The target is an EthD domain-containing protein.

Target sequence: MTKTILHVEAQPVSRDPDILAEFDRWYDEVHLPELLAIDGVVAACRYAPAEPGDPYIAHYEIEGTPAEVVARIRKAAAGDMNFSDTLVRDPLPRIQVYEIVAEQQAAPNV

Starting minibinder sequence: SQPELRAGVAQRLADLRAELEAVAAVADPGNRKTIEKAIFGLSFVEEENRDAAEVDREFYDFVDDHERRANRAIRRARQ

Co-folded model of the target and the binder:
């Protein structure tokens, strides 16, 4: 069965260094652990943009029915999840579902 | 029918959003933060109403839980 990921574009309210430092701290120390505790969320990666105009991205690896896992995430987010003031709340971070259709790795160096 | 159930939920959420926004506009800063948290949570409930395959008992419970939390915040802000 093909693995599913959630693509999430959650943005900091600004890219000032102090704001980014707190956004990254909250995301890594508070938010990712809370998401990984949700049934069906099994791995997470975050990506910072290389260019100023590109978004911050998170990818979550999902096991189970994607719609059910997304519902659990939304329920937690509407409930007891802890959100930093450094996160943009409006617009709401969009969640998009993707299926991994291929994975390959380069041969490791000696 | 599922379209009618979904439309009913959408109306409940719209009414709650309007009340939360009205209260936020006049609330003291501490109460405003609590109301804004409820508005943020409401957005996830609205997305689930649009995306859920079925409006079922579990989804109604989710809506009801959020409404209770939001109404508590409204009562505190109005005092």
């Amino acid at each position: 069965m093909t693995k599913t990921i959630l693509h999430v574009e959650a943005q900091p309210v600004s890219r000032d260094p102090d704001i980014l430092a707190e956004f990254d701290r909250w995301y890594d120390e508070v938010h990712l652990p809370e998401l990984l505790a949700i049934d069906g969320v099994v791995a997470a990666c975050r990506y910072a943009p290389a260019e100023p105009g590109d978004p911050y991205i998170a990818h979550y690896e999902i096991e189970g029915t994607p719609a059910e896992v997304v519902a659990r995430i939304r329920k937690a987010a509407a409930g007891d999840m802890n959100f930093s003031d450094t996160l943009v709340r409006d617009p709401l971070p969009r969640i998009q579902v993707y299926e991994i259709v291929a994975e390959q790795q380069a041969a490791p160096n000696v | 029918s599922q379209p009618e159930l979904r439309a009913g939920v959408a109306q409940r959420l719209a009414d709650l959003r309007a009340e939360l926004e009205a209260v936020a506009a006049v609330a003291d800063p501490g109460n405003r933060k609590t109301i804004e948290k409820a508005i943020f949570g409401l957005s996830f409930v609205e997305e689930e109403n649009r995306d859920a395959a079925e409006v079922d008992r579990e989804f109604y419970d989710f809506v009801d839980d959020h409404e209770r939390r939001a109404n508590r915040a409204i009562r505190r802000a109005r005092q």

All structures and binding outcomes here come from computed predictions, not measurements.

## Trial 1: A24E

Problem: Binder residue A24, in helix 1, has no lasting contact with the target. Would the mutation A24E help or hurt the predicted interaction?

Solution: Neither, really. E24 also stays clear of the target, which probably explains why the added charge matters little. The starting design remains the running best.

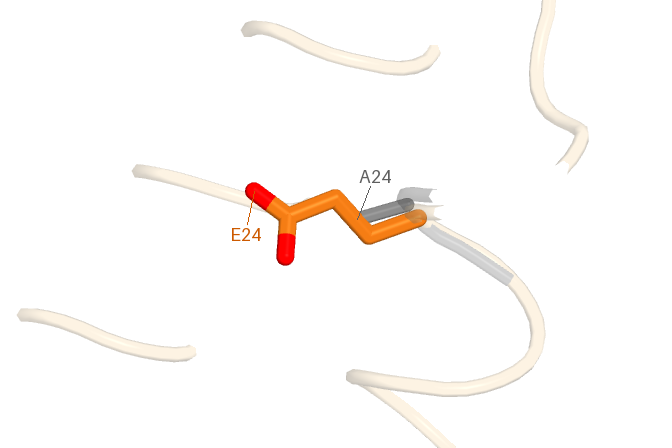
A24E, with the old side chain gray and the new one orange; target residues, blue in close-ups, are too distant to appear. Only one of the repeated predictions is pictured each time, with dashes for its possible hydrogen bonds; the text follows the consensus of the predictions, so the two can differ.

## Trial 2: S43G

Problem: S43, in binder helix 2, rests against target L92. With S43G, is the binder predicted to become less sticky?

Solution: No, stickier, and S43G is carried forward. G43 only grazes L92, while binder F40 gains target P93 and binder F44 loses target A78. Removing the side chain may let the helix settle closer to the target loop.

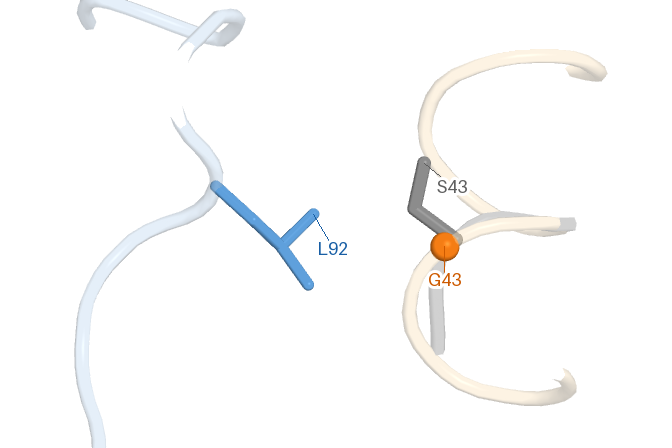
S43G beside target L92.

## Trial 3: F62E

Problem: F62, in binder helix 3, lies against target K75 and A78. Does F62E leave predicted binding better or worse than the running best?

Solution: Neither; it looks about equal, and the mutation is not kept. E62 retains K75 but loses A78, and binder E48 and R69 also shed contacts. A negative charge near the lysine may offset those losses.

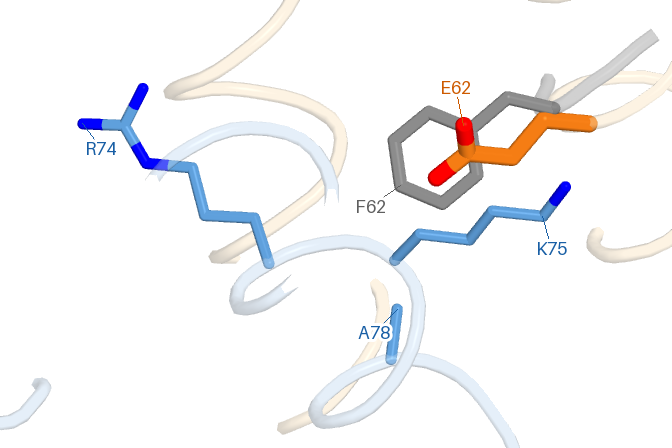
F62E with target R74, K75 and A78.

## Trial 4: F40M

Problem: F40, in binder helix 2, nestles among target loop residues F83, R89, L92 and P93. Briefly, what does F40M do to predicted binding?

Solution: Impairs it, so F40 stays. M40 keeps all those partners except P93. Binder F44 gains target A78 and F83, while binder E47 loses L92. A flexible methionine probably fills this site less well than a flat ring.

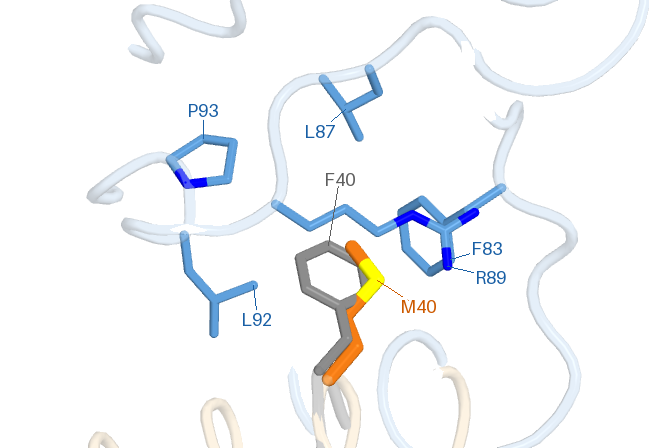
F40M among target F83, L87, R89, L92 and P93.

## Trial 5: F44Y

Problem: F44, in binder helix 2, presses against target R74, A77 and L92. Would F44Y help or hurt the modelled interaction?

Solution: Neither, really, and the running best stands. Y44 touches the same residues, suggesting that the ring does the work and the hydroxyl is tolerated. Binder R69 trades a salt bridge with target D80 for a hydrogen bond to the backbone of target A78.

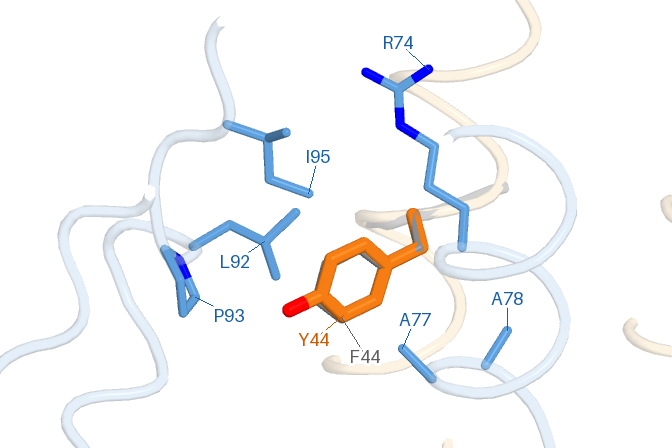
F44Y with target R74, A77, A78, L92, P93 and I95.

## Trial 6: E47L+E48D

Problem: In binder helix 2, E47 and E48 both lie against target R74 and form salt bridges with it. E47 also touches target L92, and E48 target A71. With E47L+E48D, is the binder expected to become less sticky?

Solution: Yes, far less sticky, and the pair is dropped. L47 still touches R74 and L92 but cannot form a salt bridge. The shorter D48 keeps its bridge but loses A71. Weaker charge pairing and reduced reach may both contribute; their shares cannot be separated.

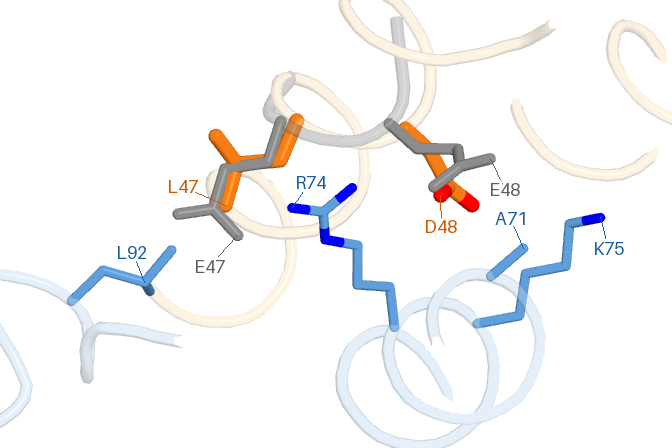
E47L+E48D with target A71, R74, K75 and L92.

## Trial 7: F40W

Problem: The ring of binder F40 meets target F83, R89, L92 and P93. Does F40W leave computed binding better or worse than the running best?

Solution: Worse, so it is set aside. W40 keeps those partners and adds target L87, while binder F44 regains target A78. The contacts do not explain the decline, though the larger ring may fit awkwardly.

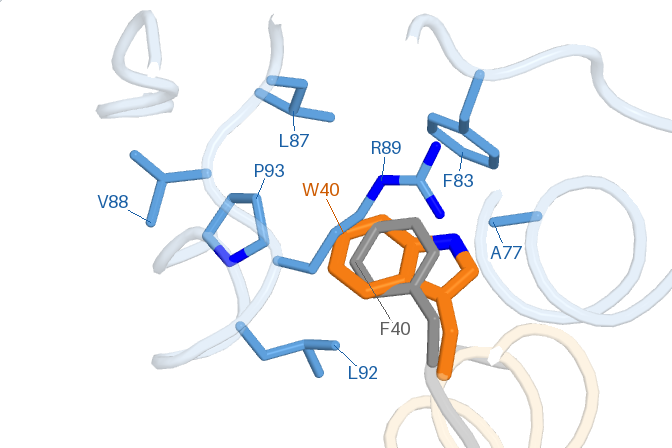
F40W among target A77, F83, L87, V88, R89, L92 and P93.

## Trial 8: E48K

Problem: E48, in binder helix 2, touches target A71 and forms a salt bridge with target R74. Briefly, how does E48K affect predicted binding?

Solution: It impairs it severely, and E48 stays. The variant cannot be placed reliably on the target, so its contacts are unknown. A likely cause is that lysine turns attraction to R74 into repulsion.

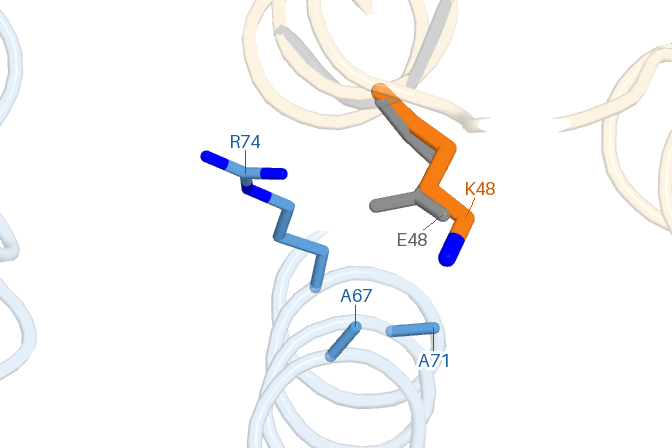
E48K laid onto the earlier design's pose, with target A67, A71 and R74.

## Trial 9: A38K

Problem: A38, in binder helix 2, makes no consistent target contact. Would A38K help or hurt the predicted interaction?

Solution: Help, and A38K joins S43G in the running best. K38 has no regular partner on the target either, and binder R69 loses its contact with target G79. These contacts leave the gain unexplained.

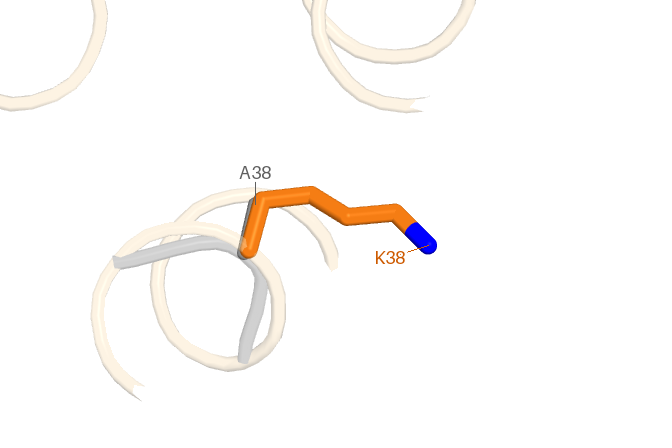
A38K, with no target residue near enough to draw.

## Trial 10: Q11R+H66F

Problem: Binder Q11, in helix 1, lies outside the interface, while H66, in helix 3, just brushes target A78. With Q11R+H66F, is the binder predicted to become less sticky?

Solution: No, stickier, and both mutations are carried forward. R11 stays out of contact, F66 settles against A78, and binder R69 loses its salt bridge with target D80. A nonpolar ring covering alanine's methyl group is a plausible reason for the gain, but neither mutation is tested alone.

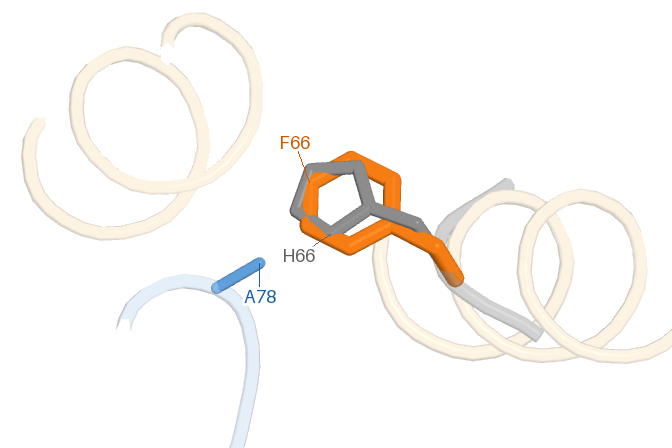
H66F beside target A78.

## Trial 11: K33R

Problem: K33, in binder helix 2, forms a salt bridge with target loop residue D85. Does K33R leave modelled binding better or worse than the running best?

Solution: Neither; it looks about equal, so K33 stays. R33 makes the same bridge, suggesting that either positive side chain can serve.

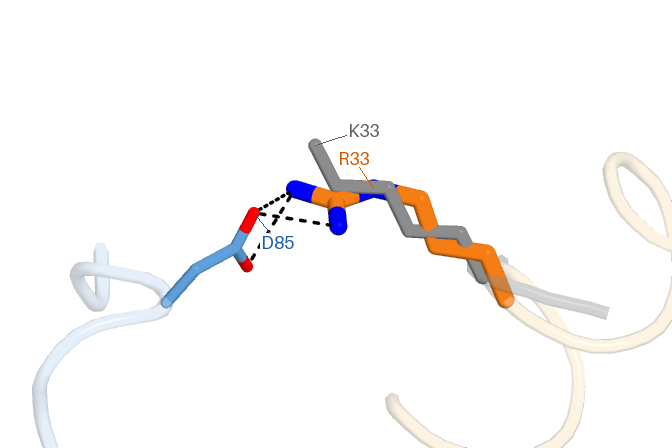
K33R beside target D85.

## Trial 12: L42A+A53P

Problem: Neither L42, in binder helix 2, nor A53, in a binder loop, stays in contact with the target. Briefly, what does L42A+A53P do to predicted binding?

Solution: Impairs it greatly, and the pair is discarded. No dependable bound arrangement emerges, so contacts offer no explanation. Trimming leucine might loosen the binder's core, and proline might distort its loop; either or both could be responsible.

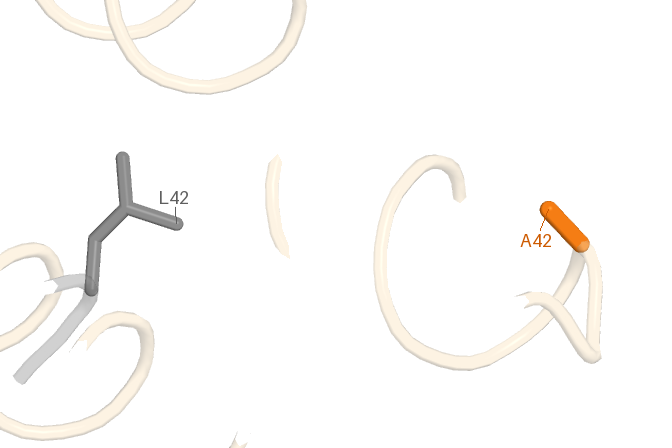
L42A laid onto the earlier design's pose, with no target residue close enough to show.

## Trial 13: F44E+E47V

Problem: In binder helix 2, F44 covers target R74, A77 and L92, while E47 touches L92 and pairs its charge with R74. Would F44E+E47V help or hurt the computed interaction?

Solution: Hurt, by a large margin, so neither is kept. E44 forms a salt bridge with R74 and touches target A77, A78 and L92, while V47 merely rests against R74. Binder E48 also loses its bridge, and binder F40 loses target P93. The new bridge, even with binder R50 no longer crowding R74, apparently cannot replace the ring and the original charge pairs.

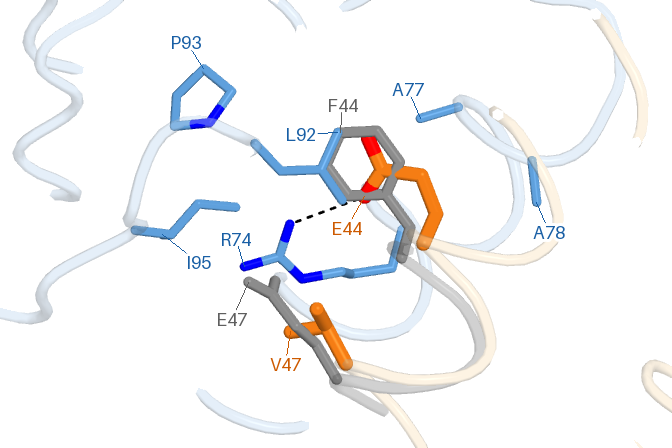
F44E+E47V with target R74, A77, A78, L92, P93 and I95.

## Trial 14: K33A+V45E

Problem: In binder helix 2, K33 pairs with target D85, and V45 skims target A78. With K33A+V45E, is the binder expected to become less sticky?

Solution: Yes, less sticky, and the running best stands. A33 loses the salt bridge, while E45 sits against A78. The missing charge pair could be costly, as could an acid beside a nonpolar group, but this trial cannot distinguish them.

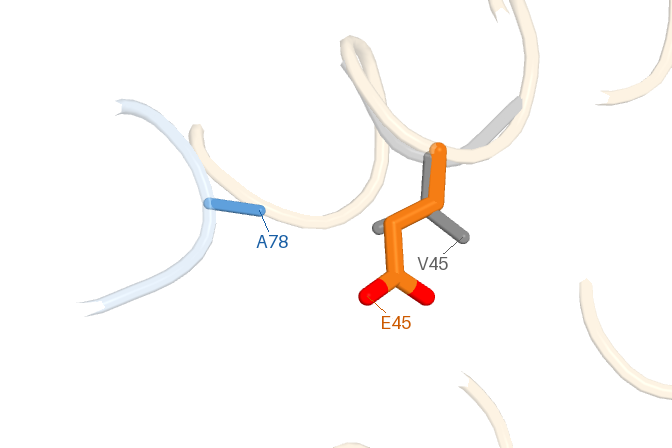
V45E beside target A78.

## Trial 15: R50K+F62V

Problem: Binder R50, in helix 2, sits near the similarly charged target R74, and binder F62 leans on target K75 and A78. Does R50K+F62V leave predicted binding better or worse than the running best?

Solution: Neither; it looks about equal, and the pair is not adopted. K50 has no lasting target contact, and V62 keeps only K75. Binder E47 loses its R74 bridge and its contact with target L92, while binder R69 regains a bridge with target D80. Reduced repulsion and that bridge may balance the losses.

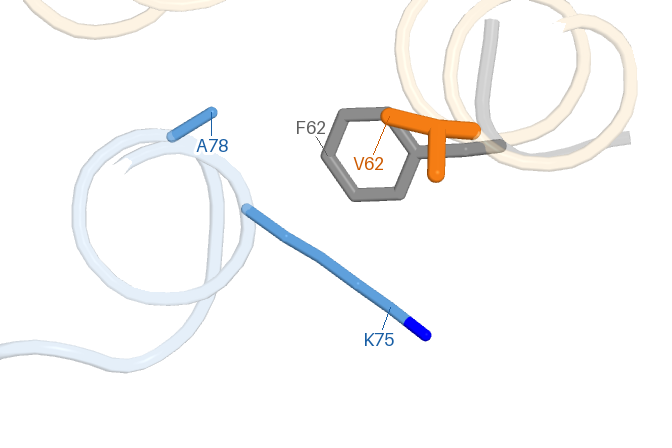
F62V with target K75 and A78.

## Trial 16: F59Y+F66L

Problem: In binder helix 3, F59 grazes target K75, and F66 rests on target A78. Briefly, how does F59Y+F66L affect modelled binding?

Solution: It impairs it, so both phenylalanines stay. Y59 still grazes K75, but L66 hardly reaches A78, and binder F62 loses A78. Binder K37 meets the like-charged target R89, although binder R50 moves clear of target R74 and binder R69 pairs with target D80. Poorer coverage of A78 may explain the decline, but neither mutation is isolated.

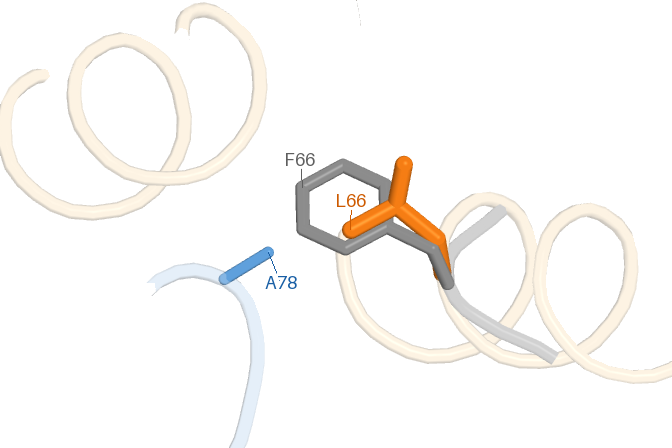
F66L beside target A78.

## Trial 17: F40W

Problem: In the running best, binder F40 now touches target F83, L87, R89, L92 and P93. Would F40W help or hurt the predicted interaction in this setting?

Solution: Hurt, as in trial 7, and F40 stays. W40 has the same partners, so contacts alone give no reason. With methionine also faring worse, the site seems to prefer phenylalanine's size and shape.

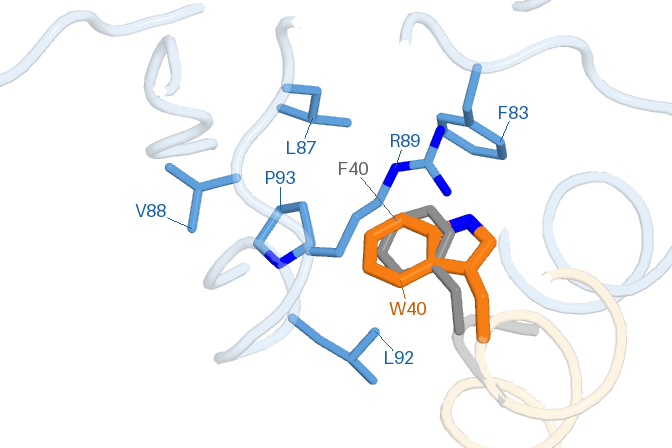
F40W among target F83, L87, V88, R89, L92 and P93.

## The resulting design

The best design in the series carries Q11R+A38K+S43G+H66F. Its predicted binding is far better than that of the starting design, and its interface is modelled with confidence.

Final sequence: SQPELRAGVARRLADLRAELEAVAAVADPGNRKTIEKKIFGLGFVEEENRDAAEVDREFYDFVDDFERRANRAIRRARQ

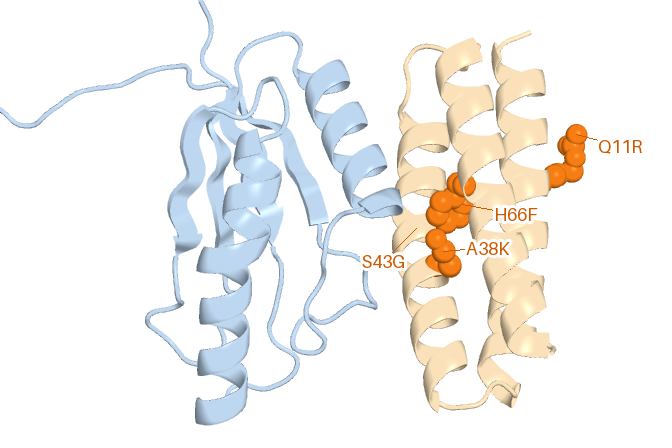
The whole final complex, with the target pale blue, the binder pale orange and side chains that differ from the start as orange spheres.

## What this target wants

The predictions favor an interface carried mainly by binder helix 2. Phenylalanine at binder position 40 suits the target patch of F83, L87, R89, L92 and P93 better than methionine or tryptophan. Glycine is preferred to serine at 43, and either phenylalanine or tyrosine at 44 covers target R74, A77 and L92.

The favored charges are binder E47, E48 and D51 around target R74, with lysine or arginine at binder position 33 facing target D85. On binder helix 3, the best design places F66 against target A78, while position 62 appears more tolerant. Lysine at binder position 38 is also favored, without an evident contact.

The predictions argue against a positive charge at binder position 48. Less specifically, because these mutations come in pairs, they caution against removing the charge at 33 or 47, giving up the ring at 44 or 66, and combining L42A with A53P outside the interface.